# Editing a minibinder against a DUF3861 domain-containing protein

The target was a DUF3861 domain-containing protein from Pseudomonadota.

Target sequence: MKQHRYQITVEHLADAHGNPSTHAEPLRFEAGNHDDILAIAGRMRSRGEFPPDTANALAVGLKLFSEVMLENRGHPLFVDFAPHFRAFMQHLKNGAQRSGADATAAEAAPGSDPQ

Starting binder: SLFKLLRKILKMFSKEELVEMYDEFADENFDIEDDLFKAWNYYEFLEILVEIINEEEGENFDLAKVSKEEMEALFDLVDELKEEVKEKRRKERQ

Predicted starting complex, target first:
């Protein structure tokens, strides 16, 4: 394998009450991923029915979570979850295919009507 | 080489057979041009190969116990199969 290399940074800005963060430093760590997360986030913004930052969060969350599962499939936490994750991925992919089919039916060029 | 599963796959299947198997797997499970969950799809294809090997050869390979180094080599193999299927399908569309 070749993994893309990412630095993941989580910066806490404010607590749930709106008070400024008391965390002195962000969480930073390196994560590998077999896929280009930035390209996938872009595709999710274009295909999804979510606001852009929701699409970004979904894409990043899915790719980070799925890589952990891929590298730890034997772990008891994940053993029985794999069929459910596959079903979710298929539903997500079918939505993208429907979006592409709709654009083709309207005779719009790819990217002429981003979502 | 320490790559027992990889060596077994290459011993049991020709490259052409693997390409055909991947082509069928992709046709039944996902659009080969869609790489949203590429690595997961590779892993699922490898599970199919392991099931066949264990059943037909009496082996007990477990993909979850394969080393990271061997898993990456297995993914490199599947990546090559994917590219050959894409090229084969491109030629057939003419």
């Amino acid at each position: 394998m070749k993994q893309h290399r990412y630095q993941i940074t989580v910066e806490h800005l404010a607590d749930a009450h709106g008070n400024p963060s008391t965390h002195a430093e962000p969480l930073r760590f390196e994560a590998g991923n077999h896929d280009d997360i930035l390209a996938i986030a872009g595709r999710m913004r274009s295909r999804g029915e979510f606001p852009p930052d929701t699409a970004n969060a979904l894409a990043v969350g899915l790719k980070l979570f799925s890589e952990v599962m891929l590298e730890n499939r034997g772990h008891p936490l994940f053993v029985d979850f794999a069929p459910h994750f596959r079903a979710f991925m298929q539903h997500l992919k079918n939505g993208a295919q429907r979006s592409g089919a709709d654009a083709t039916a309207a005779e719009a060029a790819p990217g002429s009507d981003p979502q | 080489s320490l790559f027992k599963l990889l060596r077994k796959i290459l011993k049991m299947f020709s490259k052409e057979e693997l390409v055909e198997m991947y082509d069928e797997f992709a046709d039944e499970n996902f659009d080969i041009e869609d790489d949203l969950f590429k690595a997961w799809n590779y892993y699922e294809f490898l599970e199919i190969l392991v099931e066949i090997i264990n059943e037909e050869e009496g082996e007990n390979f477990d993909l979850a116990k394969v080393s990271k180094e061997e898993m990456e080599a297995l993914f490199d193999l599947v990546d090559e199969l994917k590219e050959e299927v894409k090229e084969k399908r491109r030629k057939e569309r003419q």

Every structure and binding outcome here was computed, not measured.

## Helix 3 and its approach

The first variant, E44W, scored above the starting design and became the parent, the design carried forward. Binder Glu44 had formed a salt bridge with target Arg86. Trp44 still lay against Arg86 and also reached target Phe85, suggesting that aromatic packing repaid the lost charge pair in this setting.

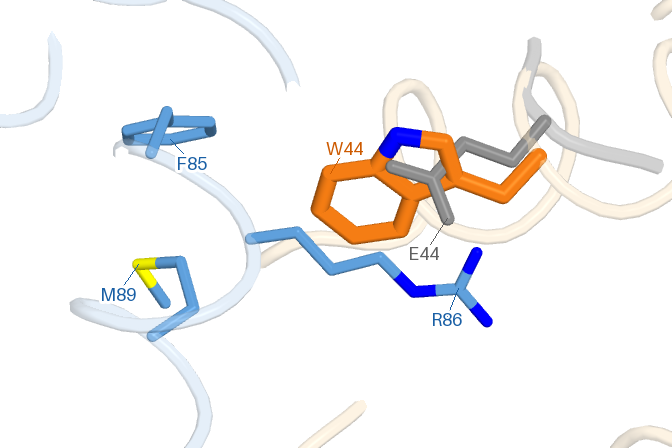
E44W beside target Phe85, Arg86 and Met89, with the old side chain gray, the new one orange and target residues blue. Only one of the repeated predictions is pictured each time, with dashes for its possible hydrogen bonds; some don't hold up in repeat predictions, and the text doesn't count them.

L2K+W40E+W44E+E57K was predicted to be harmless but no better, so the parent stayed. Binder Trp40 had rested against target Ser66, Met69, Leu70 and Phe85. Glu40 instead paired with target Lys63, close to the like charge of Asp35, while binder Glu44 paired with target Lys93. These salt bridges may have offset the lost packing. Binder positions 2 and 57 made no lasting contact before or after.

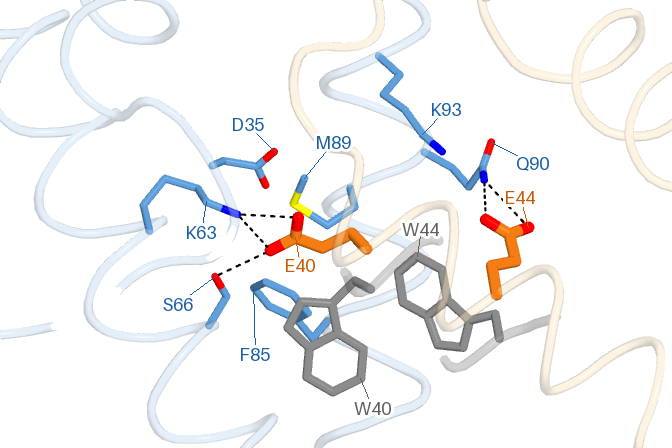
W40E and W44E with target Asp35, Lys63, Phe85 and Lys93.

K38E+W40E+W44V+M71L was predicted to bind worse than the parent. Binder Lys38 had touched target Met1 and hydrogen-bonded through its backbone to Asp35. Now binder Glu38 and Glu40 both sat near that aspartate, Val44 fell short of target Phe85, and binder Leu71 made no stable contact. Repulsion and reduced packing were plausible causes, though no edit was isolated.

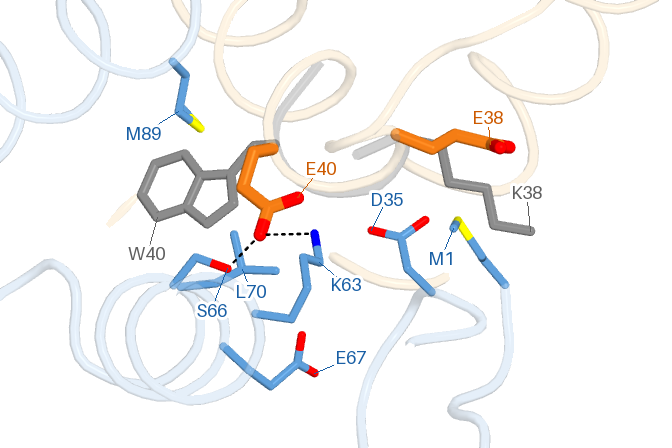
W40E and K38E with target Met1, Asp35, Lys63 and Ser66.

Y42R was inferior by the score. Binder Tyr42 had leaned on target Met1, whereas Arg42 only grazed target His34. Binder Glu72 also lost its hydrogen bonding to the Met1 backbone, so the edit may have loosened the hold on the target's N-terminus.

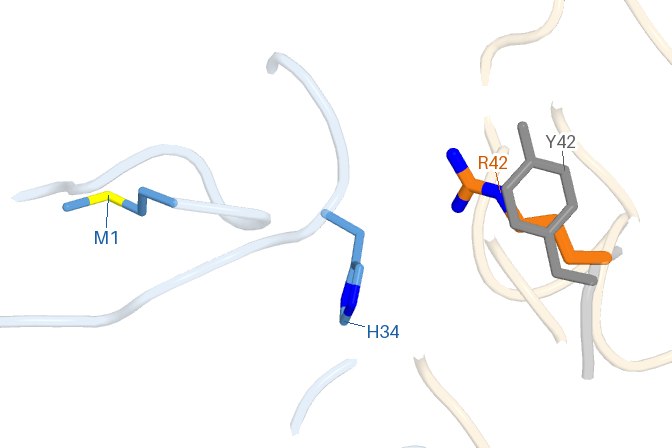
Y42R near target Met1 and His34.

E33K+L36A+A39Y+W40F scored far below the parent. In the parent, binder Leu36 had contacted target Ile40 and Arg43, binder Ala39 had sat against target His34, and binder Trp40 had covered a largely nonpolar patch. Binder Glu33 had no consistent partner. The variant could not be placed reliably on the target, leaving no new contacts to explain the drop.

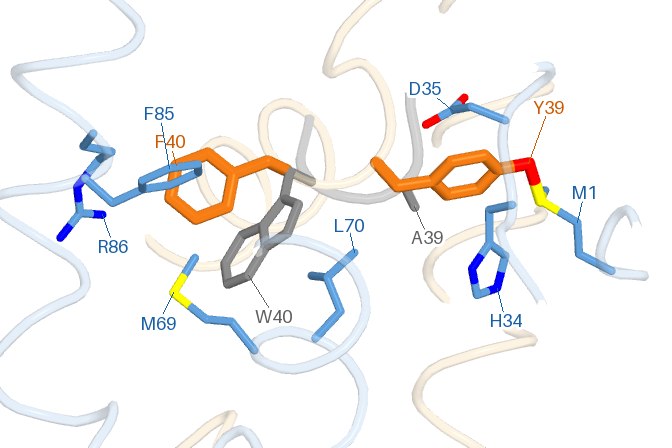
W40F and A39Y with target His34, Met69, Leu70 and Phe85.

N29V, in helix 2, scored level with the parent and was not kept. Binder Asn29 had hydrogen-bonded to target Arg86, while Val29 merely brushed Arg86 and target Gln90. That bond apparently contributed little, as is common where water can take over.

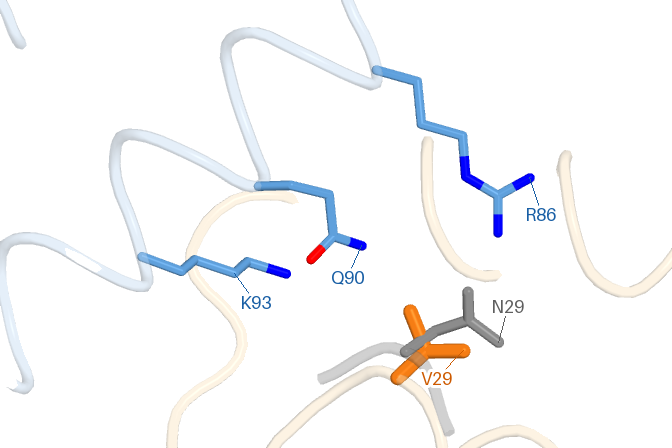
N29V near target Arg86, Gln90 and Lys93.

## Helix 4 and the contacts at target Asp35 and Arg73

K38T+M71L was predicted to be helpful and became the parent. Binder Thr38, at the start of helix 3, kept the backbone hydrogen bond to target Asp35 and also bonded through its hydroxyl, a good short donor for a carboxylate. In helix 4, binder Leu71 skimmed target Arg73 as Met71 had. The contacts pointed toward the threonine, but neither edit was tested alone.

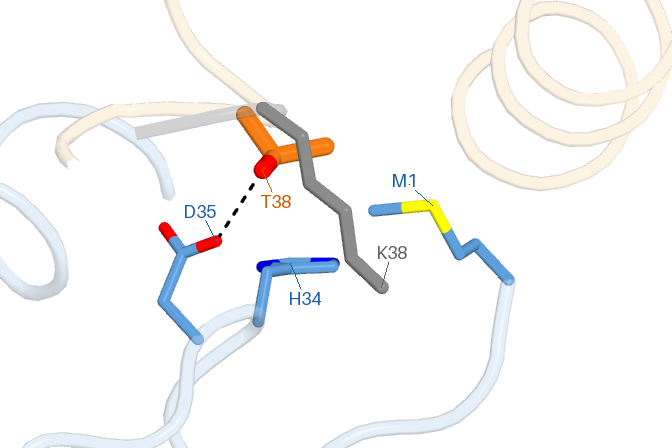
K38T beside target Met1, His34 and Asp35.

L71D was predicted to be harmful. Binder Asp71 turned the glancing contact with target Arg73 into a salt bridge, but the backbone of binder Val66 lost its hydrogen bond to that arginine, and binder Glu72 lost its bond to target His34. The new pair seems to have been worth less than what it disrupted.

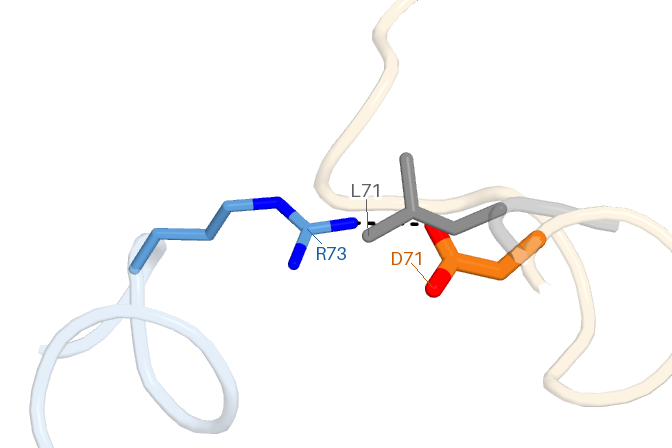
L71D beside target Arg73.

A64W+L71Y was predicted to bind far worse. Both new binder rings pressed on target Arg73, which the old side chains had scarcely reached, and loop residue Trp64 also met target Gly74. Meanwhile binder Trp44 left target Phe85, and binder Glu72 lost its bond to target His34. Added bulk here may have unsettled the fit elsewhere.

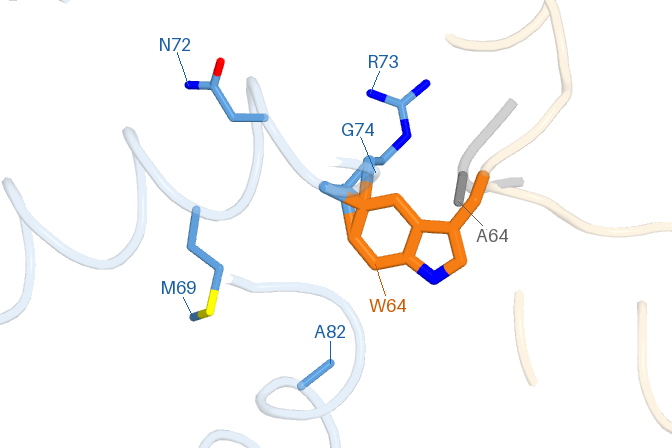
A64W with target Asn72, Arg73 and Gly74.

D76I scored below the parent. Binder Asp76, in helix 4, had hydrogen-bonded to the backbone of target Met1. An isoleucine side chain cannot do this, and Ile76 found no lasting contact in exchange, which probably accounted for the decline.

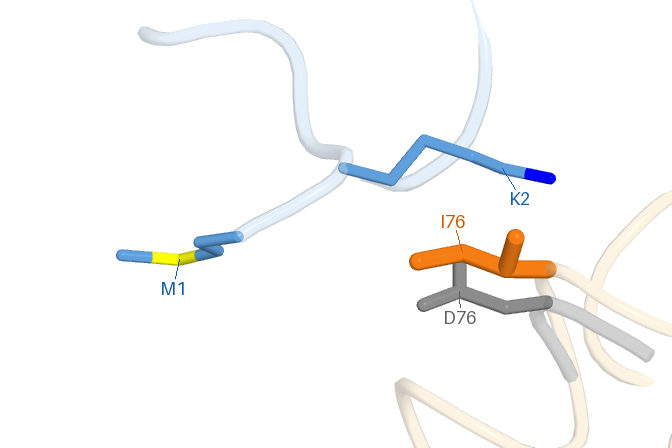
D76I near target Met1 and Lys2.

## The target surface from Ser66 to Phe85

W40Y was far inferior by the score. Binder Tyr40 retained packing with target Leu70, Phe85 and Met89, but lacked the tryptophan's contact with target Met69 and its hydrogen bond to the Ser66 backbone. Binder Trp44 also slipped off Phe85. In this parent, the indole's breadth and NH donor appeared hard to replace.

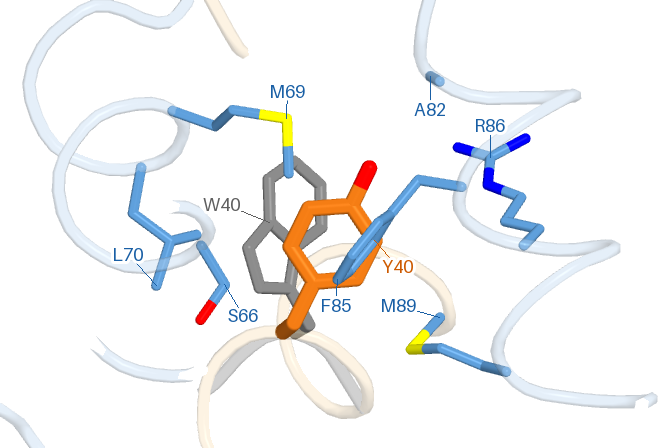
W40Y among target Ser66, Met69, Leu70, Phe85 and Met89.

K68N was superior by the score and became the parent. Binder Lys68, in helix 4, had formed a salt bridge with target Glu71. Asn68 hydrogen-bonded to the backbone of Glu71 and to target Arg73. A short amide that both donates and accepts may have suited this spot better than a long, flexible lysine.

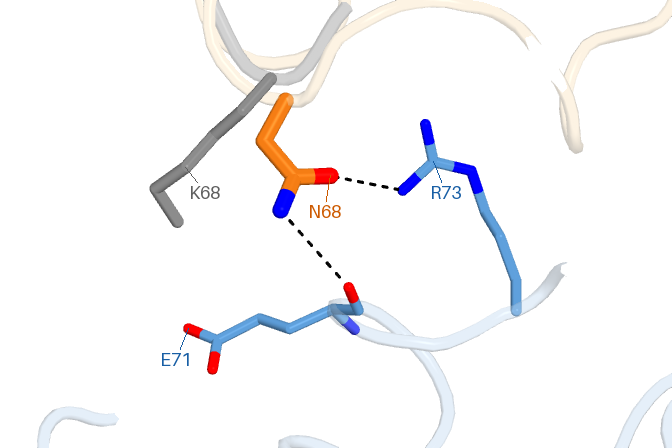
K68N beside target Glu71 and Arg73.

D31E+W40L was predicted to bind worse. Binder Leu40 touched target Ser66, Leu70 and Phe85, but missed Met69 and could not hydrogen-bond to the Ser66 backbone. Binder Glu31 lost the faint contact that Asp31 had made with target Lys93. Position 40 looked the likelier cause, though the edits were not separated.

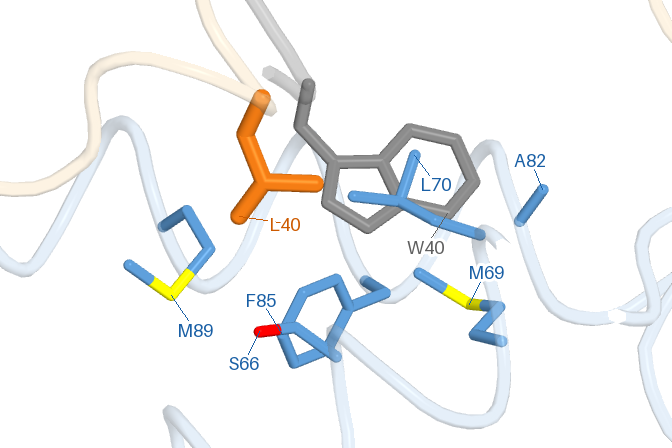
W40L among target Ser66, Met69, Leu70 and Phe85.

W44E+L63P+V66L+L71M scored far below the parent. Binder Glu44 regained its salt bridge with target Arg86 but gave up Phe85 and Met89. Binder Pro63, lacking a backbone NH, lost the hydrogen bond from Leu63 to target Arg73, while binder positions 66 and 71 kept their contacts with that arginine. Binder Trp40 and Asn68 also lost bonds to the target backbone, so the damage may have had several sources.

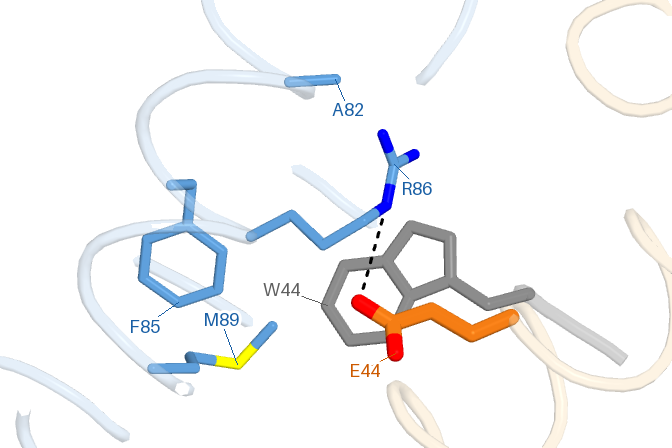
W44E with target Phe85, Arg86 and Met89.

## The loop before helix 3 and target Lys93

L36F+N41D left the score about unchanged and was not carried forward. Binder Phe36 touched target Arg43, Met44 and Leu92, losing the leucine's contact with target Ile40 and its backbone bond to Lys63. Binder Asn41 had only grazed target Met89, whereas Asp41 formed a salt bridge with target Lys93. Gains and losses may have cancelled.

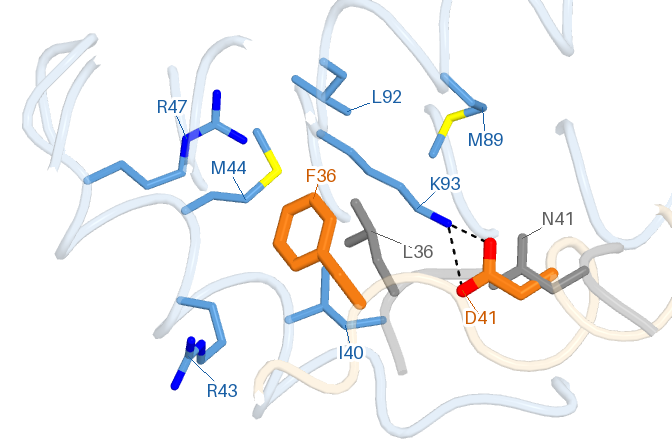
L36F and N41D with target Ile40, Arg43, Met44, Leu92 and Lys93.

D35Q+W40Y+N41D+W44E was predicted to bind better and became the parent. Binder Tyr40 left the tryptophan's site to lie against target Met89 and Lys93 and hydrogen-bond to the Arg86 backbone. Binder Asp41 and Glu44 formed salt bridges with Lys93 and Arg86, respectively. Binder Gln35 let go of target Arg43, and binder Asp34 took over that pairing.

W40Y alone had been predicted to be very harmful beside Trp44. Perhaps removing that large neighbor let the tyrosine settle differently, but the gain belonged to the combination.

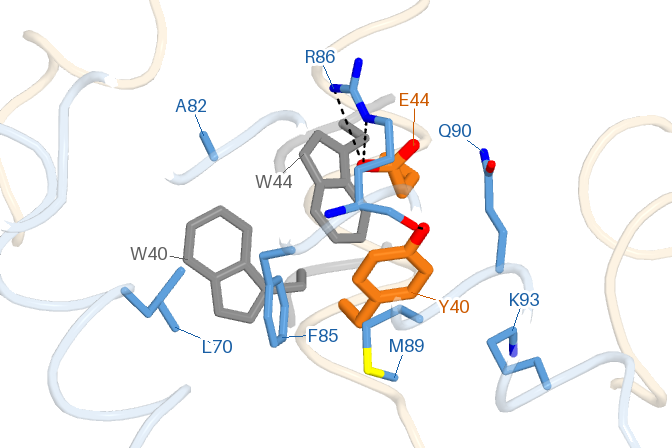
W40Y and W44E with target Phe85, Arg86, Met89 and Lys93.

F37D scored below this parent. Binder Phe37 had nestled among target Ile40, Lys63, Met89, Leu92 and Lys93. Asp37 paired with Lys63 and hydrogen-bonded to target Ser66, but approached the negative charge of target Asp35, and the binder shifted. Polar contacts apparently could not replace a ring in this largely nonpolar pocket.

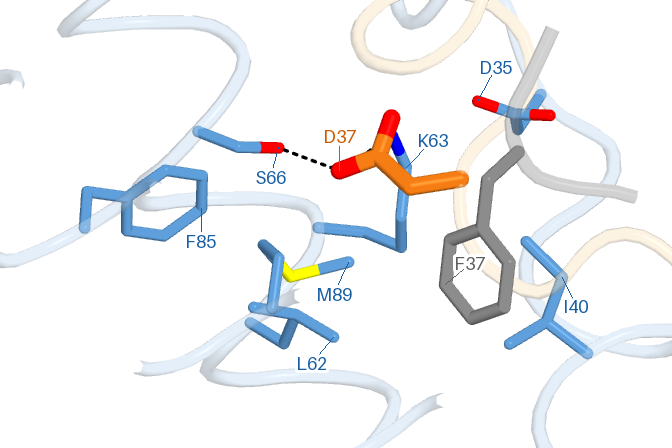
F37D among target Asp35, Ile40, Lys63, Ser66 and Met89.

## The whole interface

The best design came from D35Q+W40Y+N41D+W44E and was predicted to bind far better than the start. In all it carried D35Q+K38T+W40Y+N41D+K68N+M71L, with position 44 back at glutamate.

Final binder: SLFKLLRKILKMFSKEELVEMYDEFADENFDIEDQLFTAYDYYEFLEILVEIINEEEGENFDLAKVSNEELEALFDLVDELKEEVKEKRRKERQ

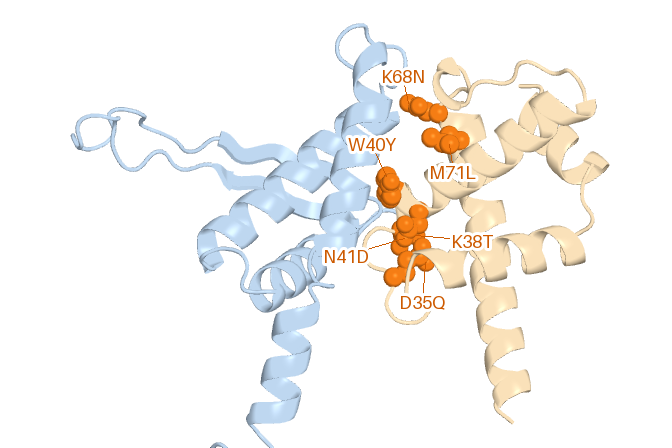
The final complex, with the target pale blue, the binder pale orange and side chains that differ from the start as orange spheres.

The predictions favored a nonpolar center, with binder Phe37 against target Ile40, Met89 and Leu92. Binder Tyr43 and Phe75 covered target Leu70, though neither was edited. Binder positions 40 and 44 were best chosen together: paired tryptophans scored well, and Tyr40 scored better when accompanied by Gln35 and by Asp41 and Glu44, the acids facing target Lys93 and Arg86.

Around that center, the predictions favored short hydrogen-bonding side chains: binder Thr38 at target Asp35, binder Asn68 at target Glu71 and Arg73, and binder Asp76 at the target's N-terminus. They also favored keeping binder Tyr42 and Leu71, and the backbone bonds from binder Leu63 and Val66 to target Arg73.

They disfavored acids at binder positions 37 and 38 near target Asp35, aspartate at 71, large rings at 64 and 71, and proline at 63, although several of these were tested only in combination. A new salt bridge was no assurance of better predicted binding when it displaced existing packing or hydrogen bonds.